Scientist: The target is a bacterial DUF5076 domain-containing protein, with this sequence: MHACPIPDAVLADDDAVEMLRVWTAEKTMYCSMKVGMYQETRKVSEEAVWGVILADVARQVSDALRQAYPDTETDSLAMVRDHFLNELRAPSLLSTEDAPPQCH

The starting binder is a nanobody, numbered sequentially like the target: QWQLVESGGGLVQAGGSLRLSCTASGFISRLPVVGWYRQTAGNEREWVAAIDIGGGTYYADSVKGRFTISRDNAKNTVYLQMNSLKPEDTAVYYCAAEDLYDPPDRGTPDYWGQGTPVTVSS

Folding the sequences together gives this model.
Amino acid sequence: MHACPIPDAVLADDDAVEMLRVWTAEKTMYCSMKVGMYQETRKVSEEAVWGVILADVARQVSDALRQAYPDTETDSLAMVRDHFLNELRAPSLLSTEDAPPQCH
Amino acid sequence: QWQLVESGGGLVQAGGSLRLSCTASGFISRLPVVGWYRQTAGNEREWVAAIDIGGGTYYADSVKGRFTISRDNAKNTVYLQMNSLKPEDTAVYYCAAEDLYDPPDRGTPDYWGQGTPVTVSS
Repeated sequence: MHACPIPDAVLADDDAVEMLRVWTAEKTMYCSMKVGMYQETRKVSEEAVWGVILADVARQVSDALRQAYPDTETDSLAMVRDHFLNELRAPSLLSTEDAPPQCH
Repeated sequence: QWQLVESGGGLVQAGGSLRLSCTASGFISRLPVVGWYRQTAGNEREWVAAIDIGGGTYYADSVKGRFTISRDNAKNTVYLQMNSLKPEDTAVYYCAAEDLYDPPDRGTPDYWGQGTPVTVSS
């Protein structure tokens, strides 16, 4: 099993919350997530908050790619953003013909 | 780490209007709640208005119908339009915000501006 390490800052914070865990296994994507926390406790839009969380993930992925491949002239964040928005178009984004996604 | 800067305060006659602005060092639209508080000397800060990340707006009863909170994402600014001002609206007005990544059950502002004074003369 090839799990990513838990950051030291998370281990040091007794109030840390795992918001999302994503795996690839058996030719599909599996994930688990904490849902409802913001709507139920702060009474704010859960969708808007998740939008911000996912954008922060995209920025961190993009930063990591630029660090790993510094000689490329690719705008990593713009490419991640544009592909992400393209994949969110229309229901064809959630094809079940190859493998069913599991998300909570 | 976040900086909030208020502007637009000043002296105004009763019945007049002022527009306060709050500008942030980061994208203000990502904060789950941004709002305004006010404080008179010797008293606790009083909540005035808030706008949430989804665009919902909320007002204290004492200002409802007279004050309007809004957000302009392009200018990274939250506004408080204050109409029909009364001498009892005289206070230092603070912009305040909650952090998305602090524990969500705290419910108190994490970031505060320096304040902008508003004086409403009779």

Colleague: None of these binders has been made or tested, so every structure and outcome is a prediction.

Scientist: What does D99→S, in the binder's CDR3, do to affinity?

Colleague: It sharply reduces predicted affinity. In the parent, meaning the best design so far, D99 makes a backbone hydrogen bond to target R42. With serine, no reliable bound structure emerges. Serine has the same backbone atoms, so the aspartate side chain may help shape the loop. The parent stays.

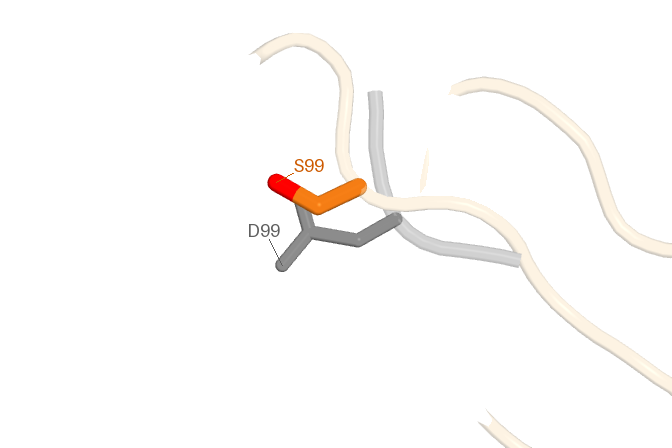
D99→S is shown with the old side chain gray and the new one orange; target residues, blue in close-ups, are too distant to appear here. These views use one predicted model apiece and draw its polar contacts as dashes; the text goes by what most predictions agree on, which may be fewer bonds.

Scientist: With V33→R in CDR1, would the binder hold the target more firmly?

Colleague: Yes, more firmly, by prediction. Valine only grazes target V44, whereas arginine hydrogen-bonds to the backbone of target R42. Its length and hydrogen-bond donors probably let it use a partner that valine cannot. This variant becomes the parent.

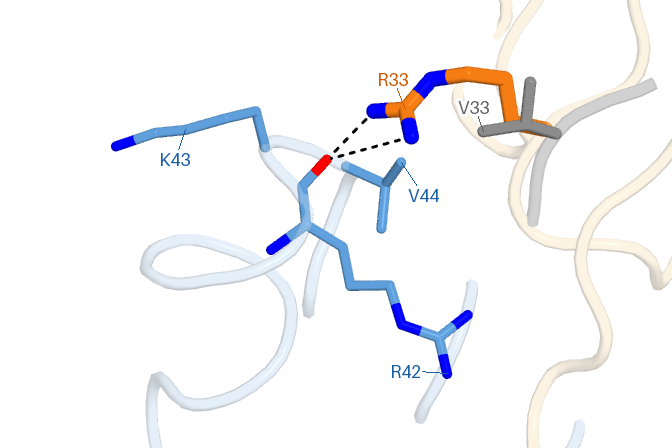
V33→R is shown beside target R42, K43 and V44.

Scientist: Do R30→K, R33→Y and D99→V together make it bind better?

Colleague: No, predicted binding is far worse, with no dependable pose. The parent's R30, in CDR1, rests against target V52 and forms a salt bridge with target D56, while binder R33 and D99 both hydrogen-bond to target R42. With all three changed, none can be singled out, and none is kept.

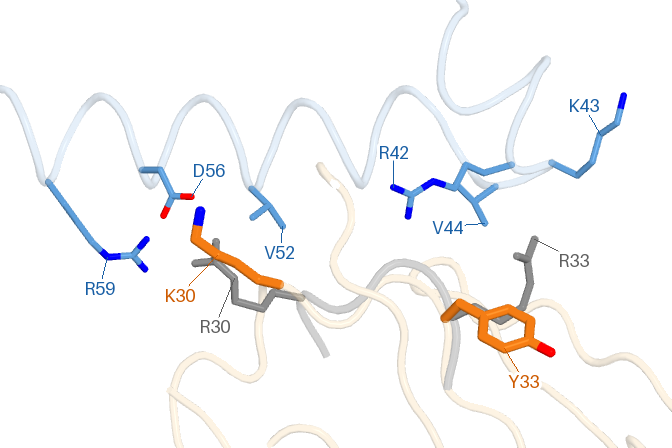
R30→K and R33→Y are laid onto the parent's pose near target R42, V44, V52, D56 and R59.

Scientist: Does binding rise after I53→P in the binder's CDR2?

Colleague: No, it is predicted to fall steeply. The isoleucine covers a hydrophobic patch of target V44, A48 and V49, and the proline variant cannot be placed with confidence. Proline is shorter and restricts the backbone, so it may both uncover the patch and distort the loop. Isoleucine stays.

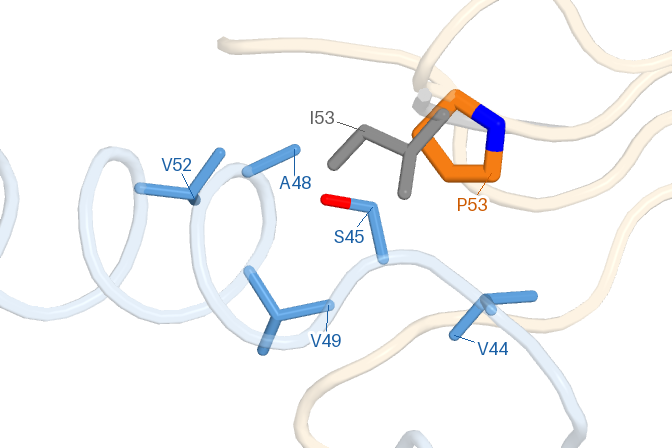
Binder I53→P is laid onto the parent's pose beside target V44, A48 and V49.

Scientist: What does R33→A do to affinity?

Colleague: It greatly reduces computed affinity, and no convincing complex remains. Alanine's methyl group cannot replace arginine's hydrogen bond to the backbone of target R42, which plausibly contributes. The parent keeps R33.

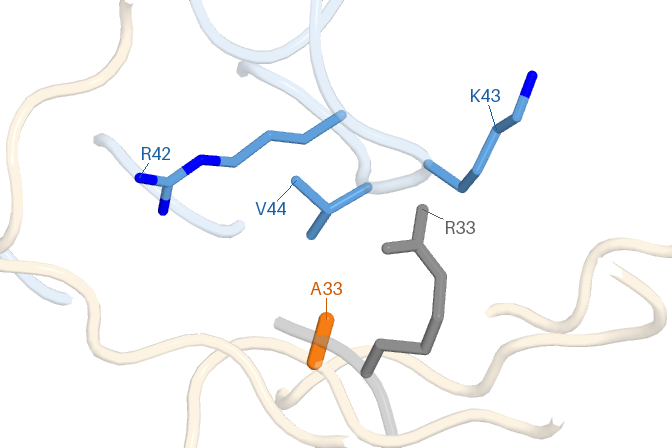
R33→A appears with target R42, K43 and V44.

Scientist: Would the binder hold on more firmly with R30→K, D52→I and G54→Y?

Colleague: No, much less firmly, and the predicted pose is unreliable. Besides altering the salt bridge partner of target D56, this changes two CDR2 residues: D52, which lies against target V44, and G54, which skims target S45 and A48. Tyrosine might crowd that spot, but its effect isn't isolated. All three are dropped.

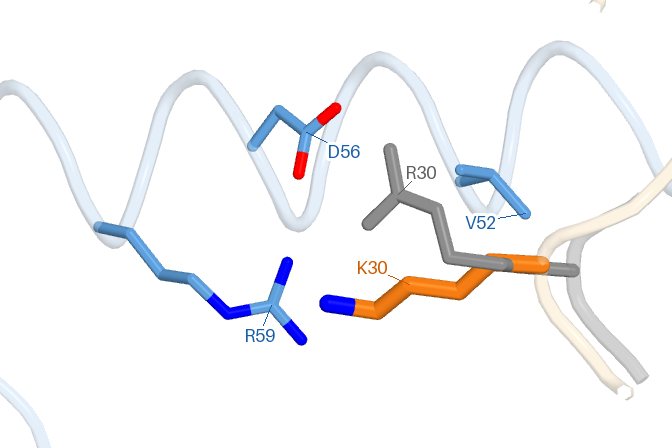
R30→K is laid onto the parent's pose near target V52, D56 and R59.

Scientist: Do R30→I, D99→W and L100→M improve binding?

Colleague: No, modelled binding is far worse, with no trustworthy placement. Isoleucine cannot form a salt bridge with target D56, and tryptophan adds considerable bulk to CDR3. Methionine replaces a leucine that nestles against target Y38, V49 and V52. Any of these could matter, and the parent is unchanged.

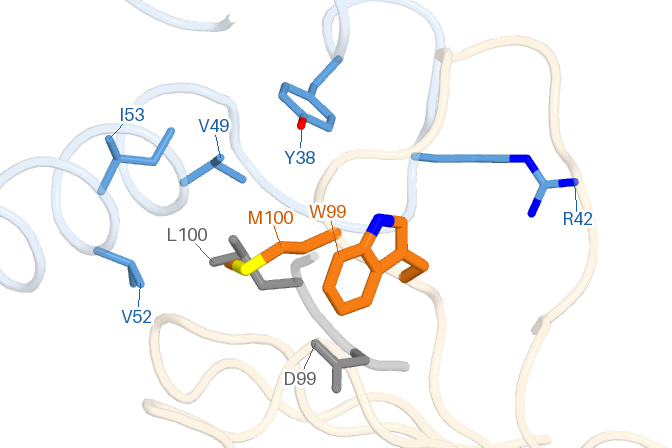
L100→M and D99→W are shown with target Y38, R42, V49, V52 and I53.

Scientist: Tell me whether binding rises after L100→Q alone.

Colleague: No, it falls a long way in the prediction, leaving the pose uncertain. Binder L100 makes a backbone hydrogen bond to target Y38 and sits among target Y38, V49 and V52. A polar amide probably suits those largely hydrophobic surroundings poorly. Leucine stays.

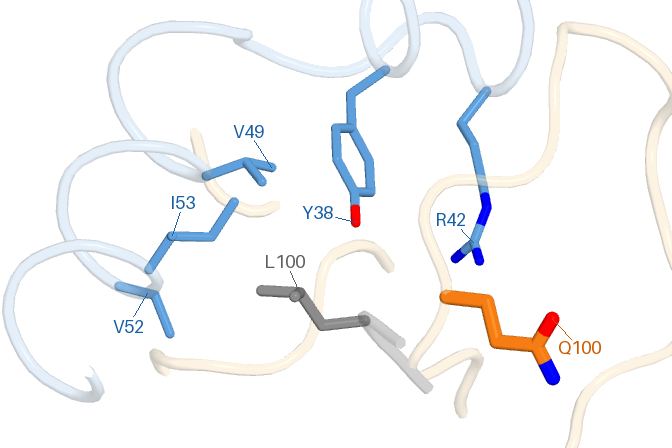
L100→Q is laid onto the parent's pose among target Y38, V49 and V52.

Scientist: How does R33→I affect affinity?

Colleague: It lowers expected affinity severely, with no credible bound arrangement. Like alanine, isoleucine has no side-chain donor for the backbone of target R42. Neither does the starting valine, though, so the contacts don't explain the size of the drop. Arginine is retained.

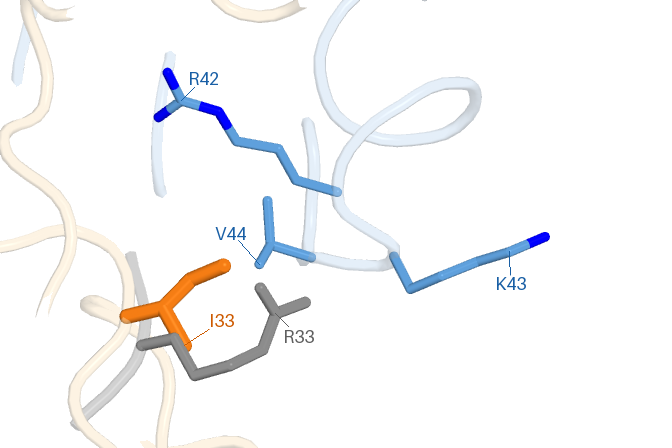
R33→I is shown next to target R42, K43 and V44.

Scientist: Would P32→L, Y58→N and T108→V give a firmer hold?

Colleague: Yes, a firmer one is predicted. In CDR1, P32 only brushes target R42 and V44, while leucine settles against target Y38. In CDR2, asparagine gives up Y58's faint touch on target K43, and CDR3 position 108 has no lasting contact either way.

Elsewhere, binder P104 gains packing on target Y38, binder L100 leaves target V49, and binder D99 and D102 lose their backbone hydrogen bonds to target R42. That arginine also now lies near the like charge of binder R33. The new leucine packing may outweigh these costs, but no variant separates the mutations. All three enter the parent.

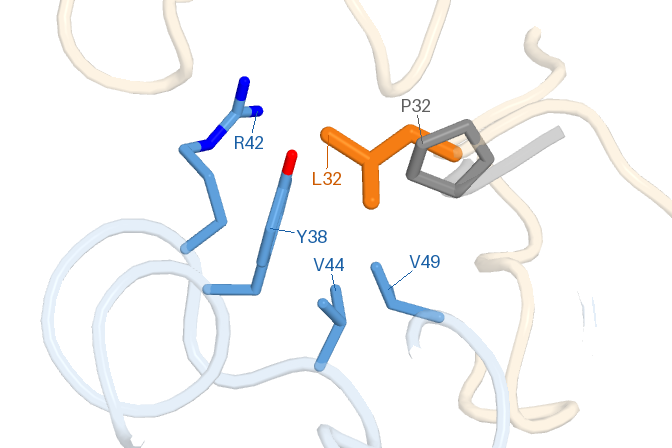
P32→L is shown with target Y38, R42, V44 and V49.

Scientist: Does I53→L in the binder make it bind better?

Colleague: No, it is predicted to bind worse. Leucine keeps target A48 and V49 but trades target V44 for V52. Binder L32 and L100 gain packing, while binder P104 loses target T41. Since both side chains are hydrophobic and equal in size, isoleucine's branching probably fits better, and it stays.

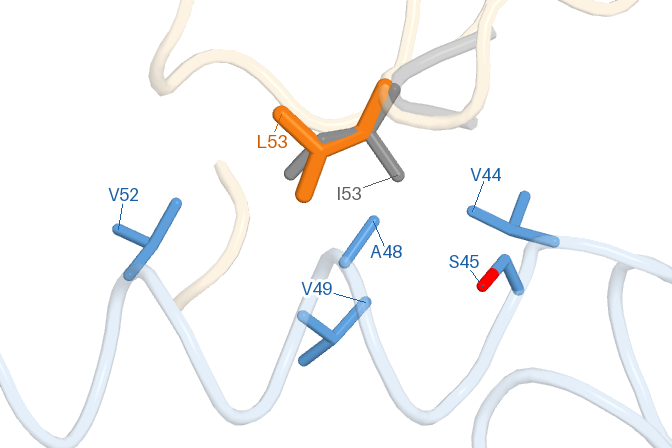
Binder I53→L appears beside target V44, A48, V49 and V52.

Scientist: Does binding rise after Y101→L in CDR3?

Colleague: No, computed binding falls sharply. Tyrosine lies against target I53 and D56 and hydrogen-bonds to that aspartate, whereas leucine makes no consistent contact. Binder P104 also loses target Y38 and T41, although binder L32 and L100 gain packing. This stretch of target helix seems to suit a long ring with a polar tip. Y101 stays.

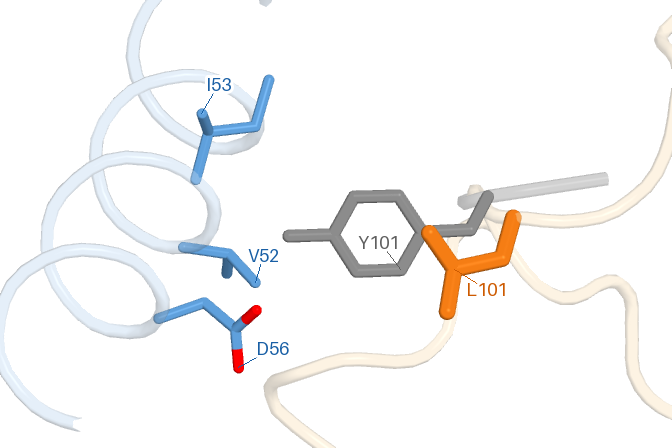
Y101→L is shown near target V52, I53 and D56.

Scientist: What do the binder mutations G56→D, Y101→F and D102→G do to affinity?

Colleague: They reduce predicted affinity. Phenylalanine lacks tyrosine's hydroxyl, loses the hydrogen bond to target D56 and only grazes target Y38 and I53. Binder position 56, in CDR2, has no steady contact before or after, and G102 gains just a light touch on target R42. Packing shifts elsewhere too, with binder R30 leaving target V52. The missing hydroxyl is a plausible cause, though not an isolated one. The parent stands.

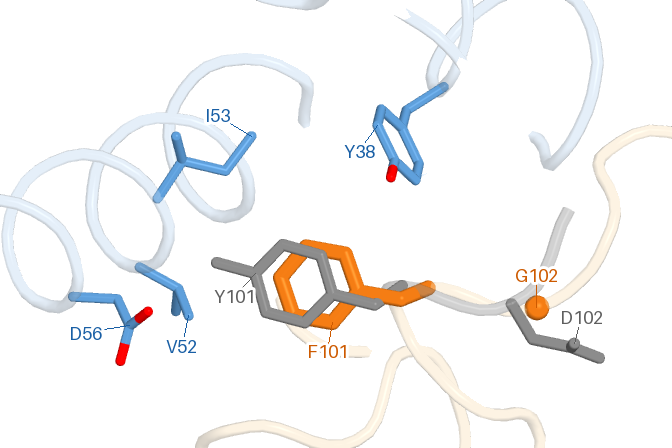
Y101→F and D102→G appear with target Y38, V52, I53 and D56.

Scientist: With P104→F in CDR3, would the binder hold on more firmly?

Colleague: Yes, more firmly, as modelled. Proline contacts target M37, Y38 and T41. Phenylalanine keeps M37, exchanges the other two for target loop residues D15 and V17, and makes a backbone hydrogen bond to target R42. Binder L32 adds target R42 and V44, and binder L100 regains target V49, while binder P103 loses target D15. The larger ring probably helps by spanning helix and loop. This is the new parent.

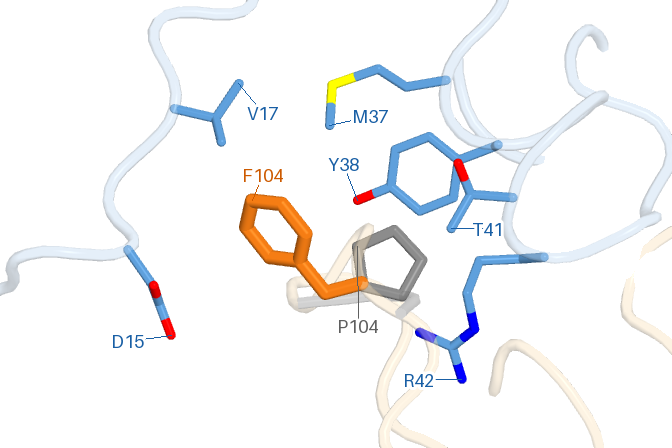
P104→F is shown among target D15, V17, M37, Y38, T41 and R42.

Scientist: Does I53→P make this parent bind better?

Colleague: No, predicted binding is again far worse, without a reliable pose. Here the binder's isoleucine rests on target V44 and A48. Proline fares badly in both parents, which suggests a local problem of packing or loop shape. Isoleucine stays.

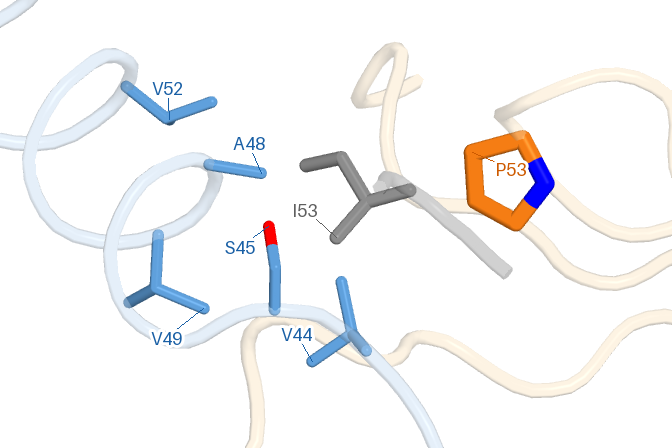
Binder I53→P is laid onto the parent's pose near target V44, S45, A48, V49 and V52.

Scientist: Tell me whether binding rises after L100→Y.

Colleague: No, it is expected to fall. Tyrosine keeps the backbone hydrogen bond to target Y38 and the contact with target V52, but leaves target V49. It reaches target I53 and D56, hydrogen-bonding to the latter, while binder Y101 loses its packing on target I53. The neighboring tyrosines may be competing for one site, so extra contacts need not help. L100 is kept.

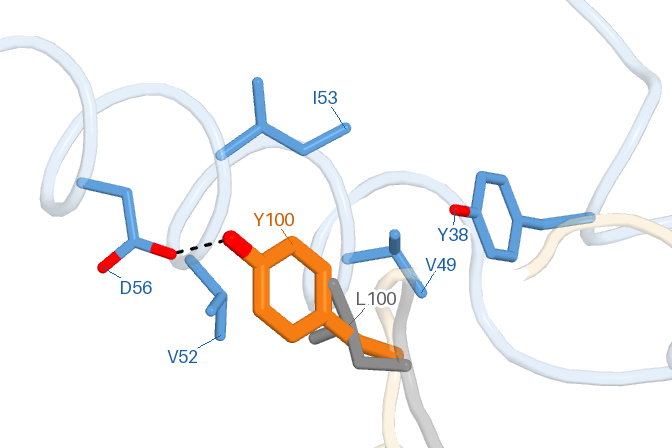
L100→Y appears with target Y38, V49, V52, I53 and D56.

Scientist: What does Y101→W do to affinity?

Colleague: It reduces modelled affinity. Tryptophan lies against target V52 and I53 but makes no hydrogen bond to target D56, and binder I53 loses target V44. Leucine and phenylalanine also lack that bond, suggesting that hydrophobic bulk cannot replace it. Tyrosine stays.

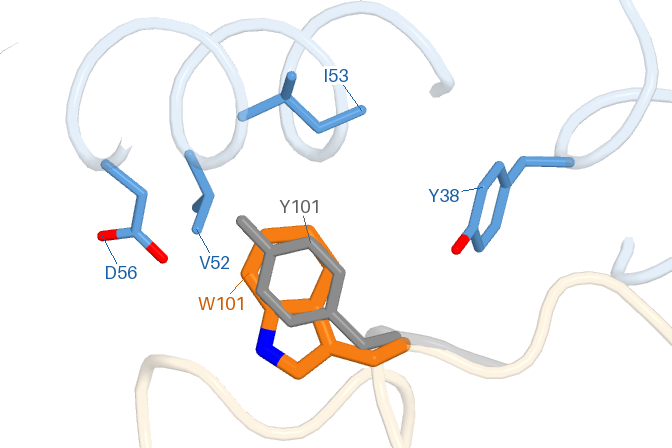
Y101→W is shown beside target Y38, V52, I53 and D56.

Scientist: Would E98→I in CDR3 give a firmer hold?

Colleague: No, the predicted hold is weaker. Glutamate forms a salt bridge with target R42, while isoleucine merely leans on it. Binder D102 picks up a salt bridge to that arginine, and binder P103 gains a backbone hydrogen bond to it but loses target V17. The rearrangement apparently doesn't make up for the missing charge, so E98 remains.

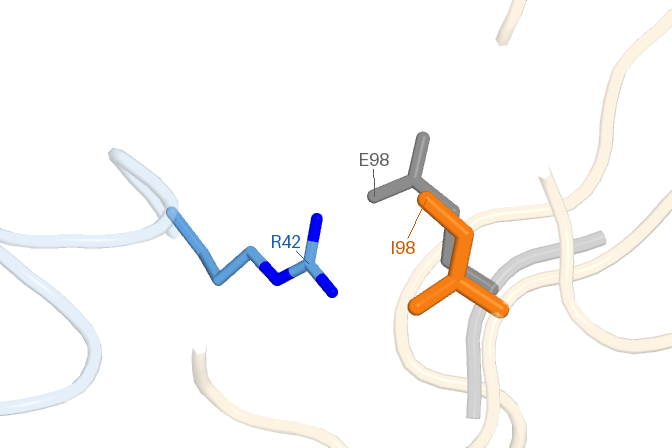
E98→I is shown with target R42.

Scientist: Which design is best overall?

Colleague: The one carrying P32→L, V33→R, Y58→N, P104→F and T108→V. It is predicted to bind far better than the start, with a confidently modelled interface. Its sequence is: QWQLVESGGGLVQAGGSLRLSCTASGFISRLLRVGWYRQTAGNEREWVAAIDIGGGTNYADSVKGRFTISRDNAKNTVYLQMNSLKPEDTAVYYCAAEDLYDPFDRGVPDYWGQGTPVTVSS

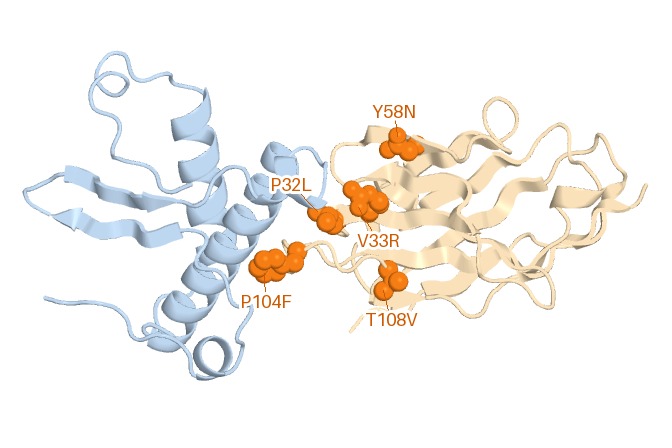
The whole complex shows the target in pale blue and the binder in pale orange, with side chains that differ from the start as orange spheres.

Scientist: So what does this target want from a binder?

Colleague: The predictions favor polar partners for two charged target residues. Target R42 takes a salt bridge from binder E98, a hydrogen bond to its backbone from binder R33, and backbone hydrogen bonds with binder D102 and F104. Target D56 pairs with binder Y101 and R30, although R30 is never changed alone. Binder R106 adds a salt bridge to target D15, whose importance no variant probes.

Around these, they favor hydrophobic side chains of the right shape: isoleucine at binder position 53 against target V44 and A48, leucine at 100 against target V49 and V52, and phenylalanine at 104 across target D15, V17 and M37. Leucine at binder position 32 covers target Y38, R42 and V44, though its benefit is only inferred.

They disfavor proline at binder position 53, glutamine or tyrosine at 100, and nonpolar replacements for binder R33, E98 or Y101. They also favor leaving binder D99 alone, since a residue with little direct contact may still hold a binding loop in shape.